# Fitting a nanobody to a HicB antitoxin

How does a binder grip a surface where greasy side chains lie among acids and hydroxyl groups? It has to cover the former without stranding the latter. That was the problem posed by the strands, loops and helices of this site on a type II toxin-antitoxin system HicB family antitoxin from Lactobacillaceae. The structures and binding effects that follow were a model's plausible guesses, and none was measured.

The target: MKQDIVTYPVILTEYNDELGHYYVVTSPNIKGLVTDGETITEALFNVKDAIATMLIGIKYPKVQDPRKWRLEKDQQTSWVTVNMTK

The starting nanobody: QVQLVESGGGLVQPGGSLRLSCAASGFPISKYIMSWVRQAPGEGFEWVSSILRRGRTFDGDSAKGRFTTSRDDAKNTLYLQMSNLQPEDTGVYYCATNKHFVFPDHGDSWGQGTQVTVSS

Predicted starting complex, target first:
């Protein structure tokens, strides 16, 4: 059985505004990737499903170096591993 | 059964405006991340914008400053207000959910799309 495991860097942004306190996950490496959660753990858990869904049927994007990304004050990076194996 | 139906496309001149609608049934859109995606002729799909469950919106580079995404939870409908349209915006526009955000060849994950044509 062939393993199909990919790892991508993401940006986690903390919000504390009129909509509450929550985290949003996006990535310059995967255009259109967006999900959220009430905690960092939940947001990162949710992003695995989002990545898997977005990569179905396409050529996987080249993994970028997040050290080159310009982050805002409320942002941090994380690495997320997704098992695409069918 | 989940269904998404896009409408509101048409032919406009450069600089014009259109409002696209995506009527959803079978699920409440307020409980999912909803997105607009487009495909120009001969091109791949391009993410346009998304709206989170909490209502915050995120825009792709092509949409920033020109397009506004919103939703009406009571009508279960997603909207894309487009302004200052240019020929490069020509394409078929689709809406999708975070659980159905796949390319259209997967059937009922996306609607049929609505054609936007910007031509002088």
């Amino acid at each position: 059985m062939k393993q199909d495991i990919v790892t991508y860097p993401v940006i986690l942004t903390e919000y504390n505004d009129e909509l509450g306190h929550y985290y949003v996950v996006t990535s310059p490496n995967i255009k259109g990737l967006v999900t959220d959660g009430e905690t960092i753990t939940e947001a990162l858990f949710n992003v695995k499903d989002a990545i898997a869904t977005m990569l179905i049927g396409i050529k996987y994007p080249k993994v970028q170096d997040p050290r080159k990304w310009r982050l805002e004050k409320d942002q941090q990076t994380s690495w997320v591993t997704v098992n695409m194996t069918k | 059964q989940v269904q998404l139906v896009e409408s509101g496309g048409g032919l406009v001149q450069p600089g014009g405006s259109l409002r696209l609608s995506c009527a959803a049934s079978g699920f409440p859109i307020s409980k999912y991340i909803m997105s607009w995606v487009r495909q120009a002729p001969g091109e791949g799909f391009e993410w346009v914008s998304s709206i989170l469950r909490r209502g915050r919106t995120f825009d792709g580079d092509s949409a920033k400053g020109r397009f506004t995404t919103s939703r009406d939870d009571a009508k279960n409908t997603l909207y894309l207000q487009m302004s200052n349209l240019q020929p490069e915006d020509t394409g078929v526009y689709y809406c999708a959910t975070n659980k159905h955000f796949v390319f259209p060849d997967h059937g009922d994950s996306w609607g049929q799309g609505t054609q936007v044509t910007v031509s002088s």

Residues are numbered sequentially along each chain, without an antibody numbering scheme. Every trial was built on the best design so far, called the reference, and compared with it. All changes were made in the binder.

## Trial 1: I33→F + H100→N

In CDR1, I33 rested against the target's V34 and T35, while H100 in CDR3 had no steady partner. Changing both was predicted to be deleterious. The model could not place the variant reliably. A phenyl ring may have crowded the strand, but either change could have been responsible.

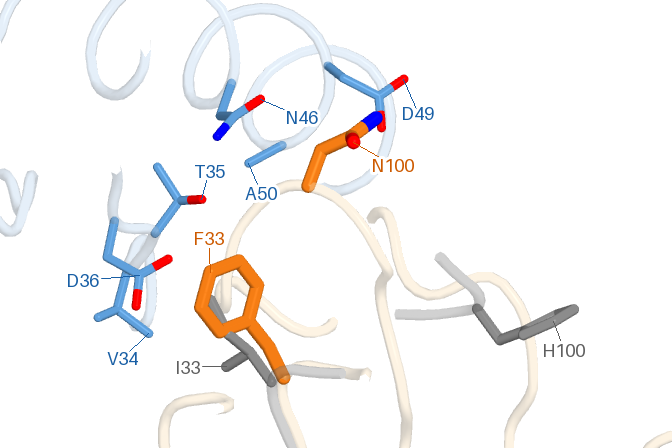
I33→F + H100→N laid onto the earlier pose near target V34, T35 and D49, with old side chains gray, new ones orange and target residues blue. These views use one predicted model apiece and draw its polar contacts as dashes; a bond that most other predictions lack is treated as absent in the text.

## Trial 2: R54→N + F103→L

R54 in CDR2 lay against the target's L19 and Y22, hydrogen-bonded to the L19 backbone and formed a salt bridge with E38. F103 in CDR3 touched target I58. The pair was predicted to be beneficial and became the reference.

N54 kept only the L19 contact, and L103 grazed target I56 and I58. The binder's I33 and L52 also lost some nonpolar contact. These losses did not explain the gain, and neither change could be credited alone.

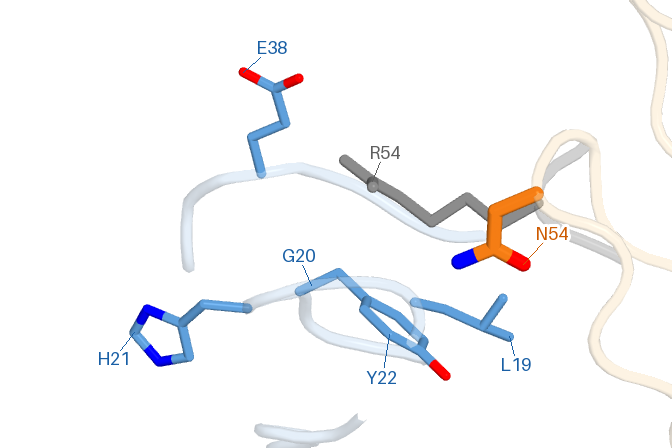
R54→N with target L19, Y22 and E38.

## Trial 3: N54→M

The new N54 leaned on the target's L19. Methionine in its place was predicted to be deleterious. It reached target Y22 and E38, and its backbone hydrogen-bonded to D36, but the pose shifted and the binder's F58 left target Y15. The longer side chain apparently found new partners at the expense of the wider fit.

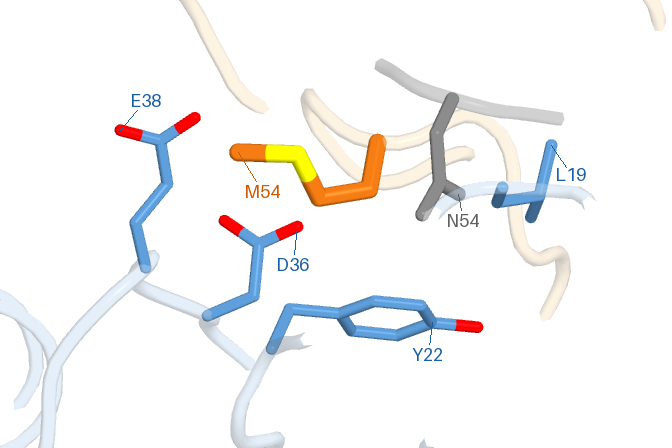
N54→M with target L19, Y22, D36 and E38.

## Trial 4: R53→G

R53 in CDR2 formed a salt bridge with the target's D36. Removing its side chain was predicted to be neutral, so the reference stood. Glycine made no lasting contact, while the binder's L52 settled against D36. Perhaps that compensated, or the salt bridge was worth little in this pose, as is common where water competes for the charges.

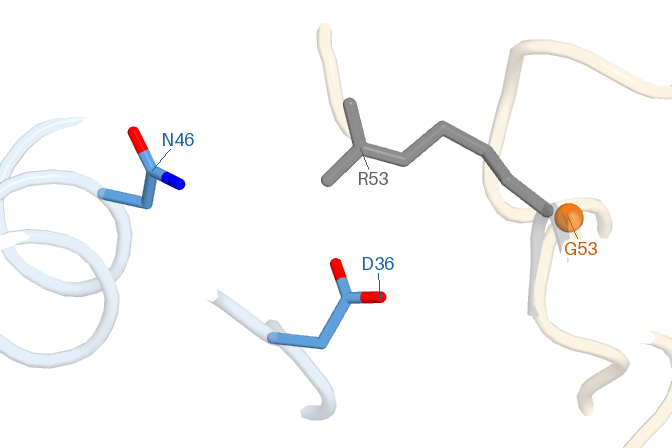
R53→G with target D36 and N46.

## Trial 5: L52→Y

L52 in CDR2 brushed the target's Y22, V24, V34 and D36. The prediction for tyrosine was strongly deleterious, and no dependable pose emerged. Light contact evidently need not mean spare room: a rigid phenol was probably a poor fit among these neighbors.

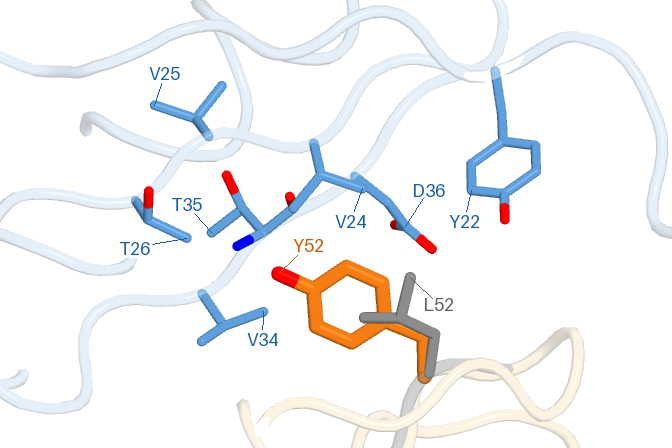
L52→Y laid onto the earlier pose near target Y22, V24, V34 and D36.

## Trial 6: F58→Y + V102→F

F58 in CDR2 covered the target's Y15, V24 and V34, and V102 in CDR3 met target M54. Together, the changes were predicted to be deleterious.

Y58 hydrogen-bonded to Y15 and lay across target V24, T26 and V34, while F102 kept the methionine contact. However, the binder's R56 lost its salt bridge to target D17 and its contact with Y22. The new hydrogen bond may have come at a neighbor's expense.

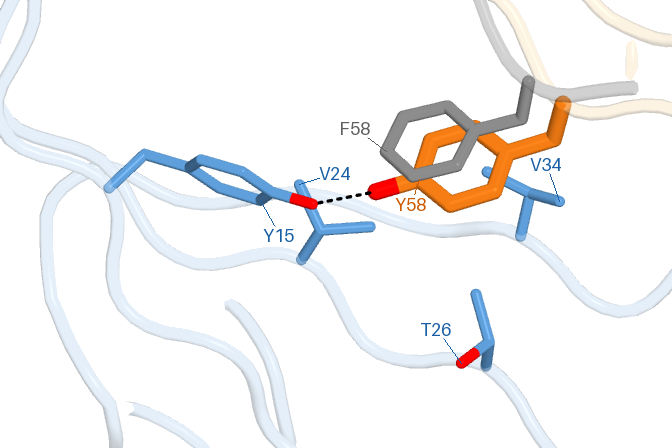
F58→Y with target Y15, V24, T26 and V34.

## Trial 7: L52→K + F101→A

L52 sat lightly among the target's Y22, V24, V34 and D36, and F101 in CDR3 pressed against target M54. This combination was predicted to be strongly deleterious, with no trustworthy placement. Putting a charge beside valines and stripping away a ring could each have cost hydrophobic contact.

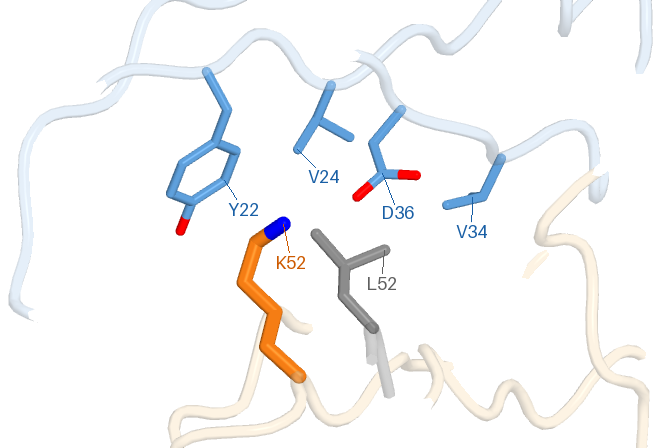
L52→K with target Y22, V24, V34 and D36.

## Trial 8: S50→V + R56→F

In CDR2, S50 skimmed the target's V34, while R56 lay along target Y15 and Y22 and paired with D17. A strongly deleterious effect was predicted, and the binder's position became uncertain. Valine may have been too bulky, or phenylalanine unsuited to the polar groups nearby.

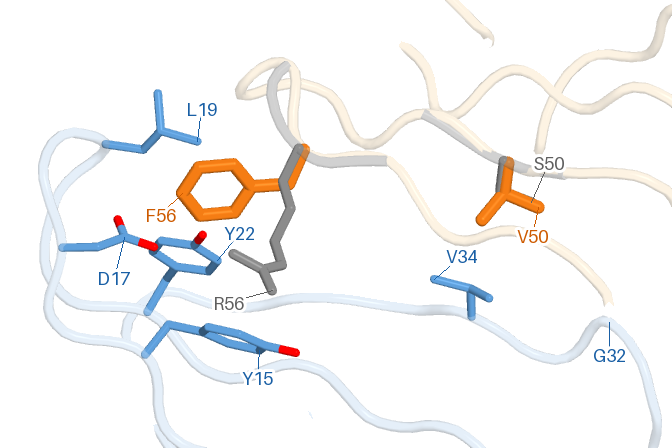
S50→V + R56→F laid onto the earlier pose near target Y15, D17, Y22 and V34.

## Trial 9: S50→T + R53→L

S50 only just reached the target's V34, and R53 held the salt bridge to target D36. The double change was predicted to be deleterious. T50 made firmer contact with V34, while L53 found no stable partner. Since glycine had been tolerated at 53, the lost bridge alone seemed an unlikely cause. Added bulk at 50 or an unburied leucine may have mattered.

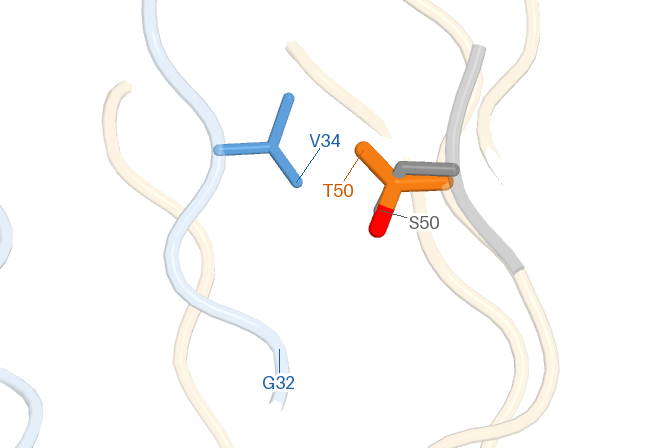
S50→T with target G32 and V34.

## Trial 10: V102→F

V102 lay against the target's M54. On its own, phenylalanine was predicted to be neutral and was not kept. Its ring grazed target N46, and the binder's F101 gained contact with target T53. This suggested that the penalty in trial 6 came from F58→Y, alone or through the combination.

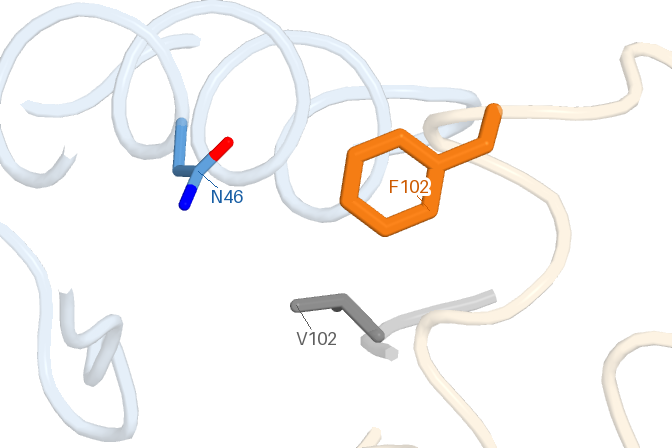
V102→F near target N46, with the old binder laid onto the new pose.

## Trial 11: R56→E

R56 touched the target's Y15 and Y22 and formed a salt bridge with D17. Reversing its charge was predicted to be beneficial, and this design became the reference.

E56 hydrogen-bonded to Y15, and the pose shifted. The binder's I33 gained target V34 and D36, and framework W47 gained target K31. Meanwhile, binder N54 left target L19, and binder F58 left target Y15 and V24. A carboxylate readily accepts a hydrogen bond from tyrosine, and this pairing may have favored a better overall seating.

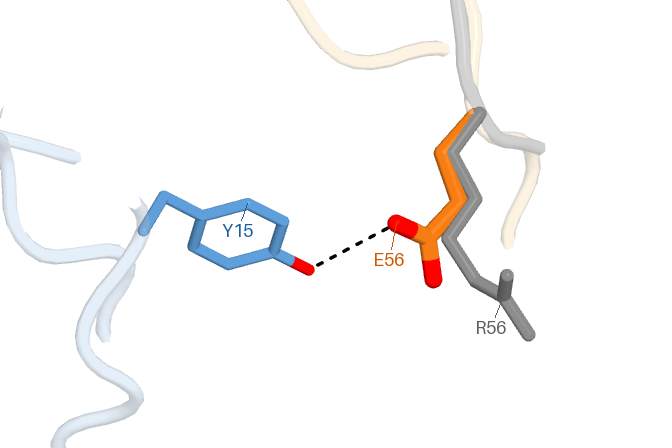
R56→E near target Y15, with the old binder laid onto the new pose.

## Trial 12: R53→L + H100→K

R53 now lay against the target's L19 as well as pairing with D36, and H100 still had no steady contact. The two changes were predicted to be strongly deleterious. L53 only skimmed those target residues, and K100 found no partner. Arginine may have mattered more in the shifted pose, although lysine could also have disturbed CDR3.

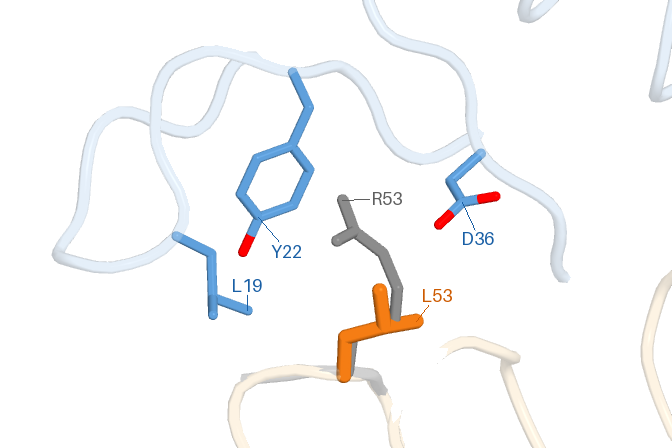
R53→L with target L19, Y22 and D36.

## Trial 13: N98→S + H100→A

N98 in CDR3 hydrogen-bonded to the target's T35, whereas H100 stayed clear of the target. Shortening both was predicted to be deleterious. Neither replacement made a steady contact. Serine was probably too short to reach T35, though the histidine may also have helped shape the loop.

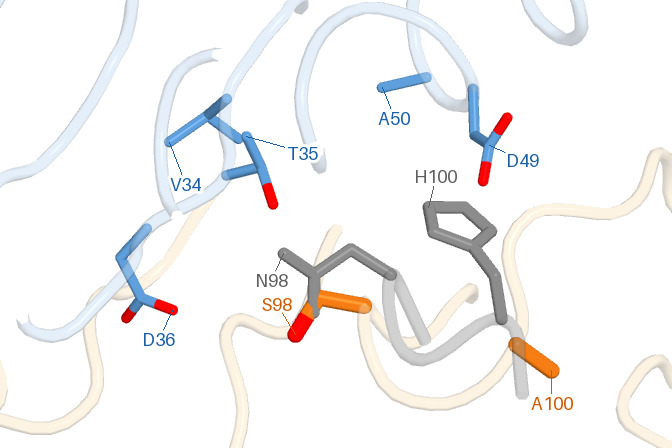
N98→S + H100→A with target T35, D36 and D49.

## Trial 14: L52→M

In this reference, L52 nestled against the target's Y15 and V24. For methionine, the predicted effect was strongly deleterious. It kept both partners and added target V34, but the pose shifted, bringing the binder's W47 to target M54 and its W110 to target T53. Leucine's compact, branched shape may have seated the binder in a way that extra contacts could not replace.

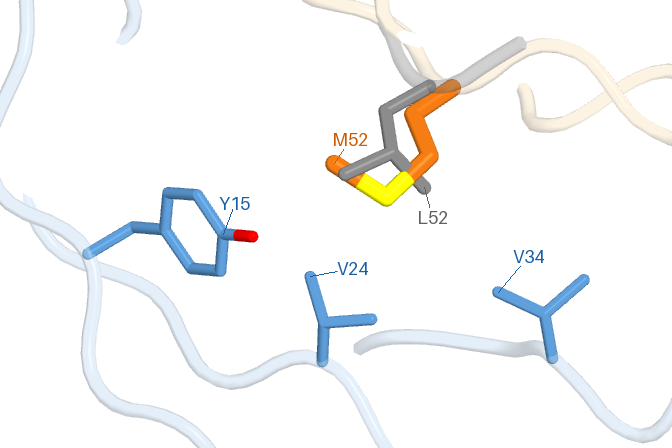
L52→M with target Y15, V24 and V34.

## Trial 15: R53→P

R53 touched the target's L19 and paired with D36. Proline was predicted to be strongly deleterious and left the model without a convincing pose. Besides removing the charge, it constrains the backbone and lacks an amide hydrogen, so it may have distorted CDR2.

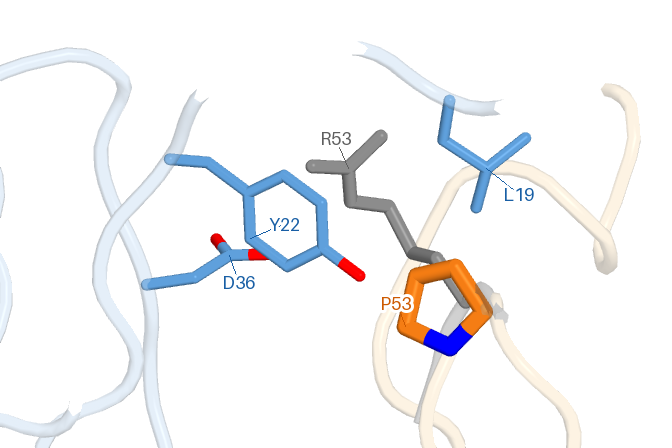
R53→P with target L19, Y22 and D36.

## Trial 16: S50→M

S50 made only glancing contact with the target's V34. Here methionine was predicted to be strongly deleterious. It pressed against target G32 and V34, the pose moved, and the binder's F58 lost target T26. As with valine and threonine in the earlier pairs, the likely trouble was too little room.

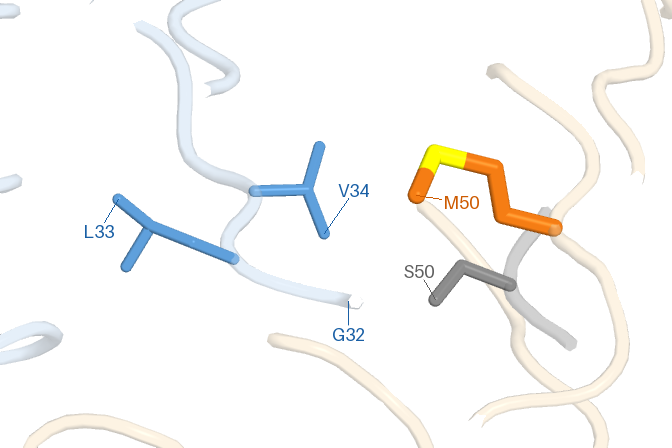
S50→M with target G32, L33 and V34.

## Trial 17: F58→L + V102→G

F58 rested on the target's T26, and V102 no longer had a steady partner. The prediction for this pair was beneficial, making it the new reference.

L58 settled against target V34, G102 came just within reach of target T53, and the binder's E56 added close packing with target Y15. Leucine may have fitted the shifted interface better than a ring, or glycine may have relaxed CDR3. The trial could not separate them.

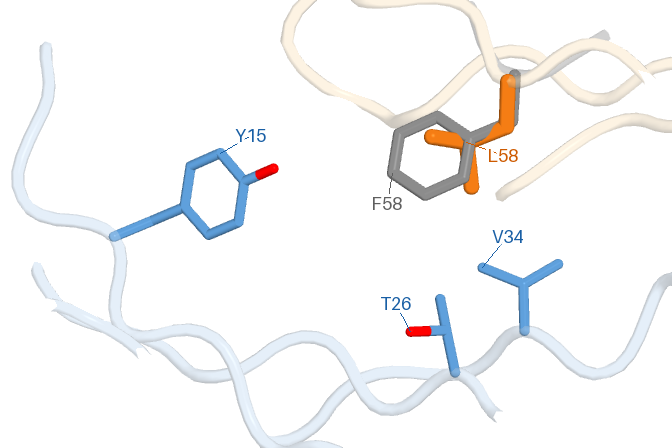
F58→L with target Y15, T26 and V34.

## Trial 18: N54→H

By now, N54 hydrogen-bonded to the target's D17 and Y22. Histidine was predicted to be strongly deleterious. It kept the Y22 bond but lost D17, and it leaned on target Y15, against which the binder's E56 no longer packed. The small amide, able both to donate and to accept hydrogen bonds, seemed to fit where a ring got in the way.

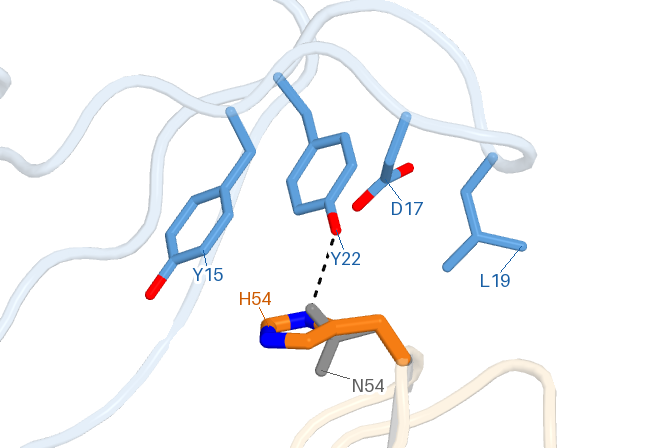
N54→H with target Y15, D17, L19 and Y22.

## Trial 19: Y32→K + F101→V

Y32 in CDR1 had no steady target contact, and F101 sat against the target's A50. These changes were predicted to be neutral and were not carried forward. K32 also lacked a partner, while V101 brushed target G32 and M54. The ring at 101 therefore appeared dispensable, at least in this pairing.

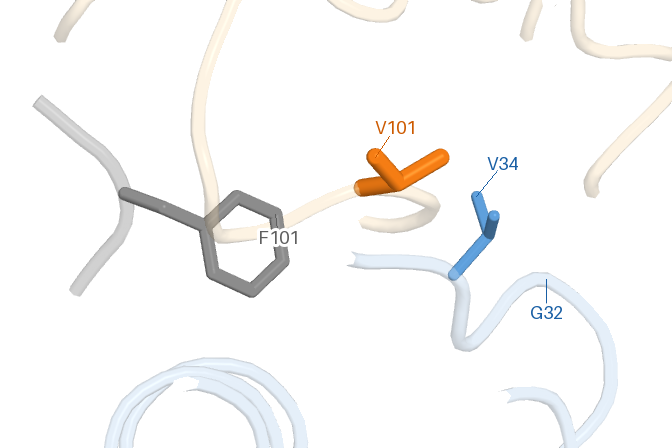
F101→V near target G32 and V34, with the old binder laid onto the new pose.

## What the target wanted

The best design came from trial 17 and carried R54→N + R56→E + F58→L + V102→G + F103→L. It was predicted to be far better than the start, with a confidently modelled interface.

Its sequence: QVQLVESGGGLVQPGGSLRLSCAASGFPISKYIMSWVRQAPGEGFEWVSSILRNGETLDGDSAKGRFTTSRDDAKNTLYLQMSNLQPEDTGVYYCATNKHFGLPDHGDSWGQGTQVTVSS

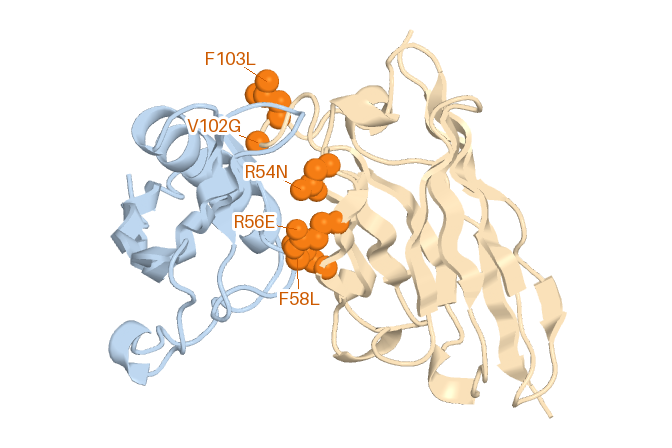
The final complex, with the target pale blue, the binder pale orange and side chains that differ from the start as orange spheres.

The predictions favored an interface carried mainly by CDR2, with compact hydrophobic side chains over the target's valines. The binder's L52 met target V24, and its L58 and I33 met target V34. Framework W47 covered the target's K31 and G32, while binder position 101 accepted phenylalanine or valine.

For the polar groups, they favored a small amide at binder 54 for target D17 and Y22, and a carboxylate at binder 56 for target Y15. Arginine at binder 53, facing target L19 and D36, was the safest choice once the pose had shifted. The binder's N98 and H100 also seemed worth keeping, though neither was tested alone.

They disfavored anything larger than serine at binder 50, every replacement tried for leucine at 52, proline at 53, and methionine or histidine at 54. Across this site, a side chain that fitted its neighbors was generally predicted to do better than one that simply reached more of the target.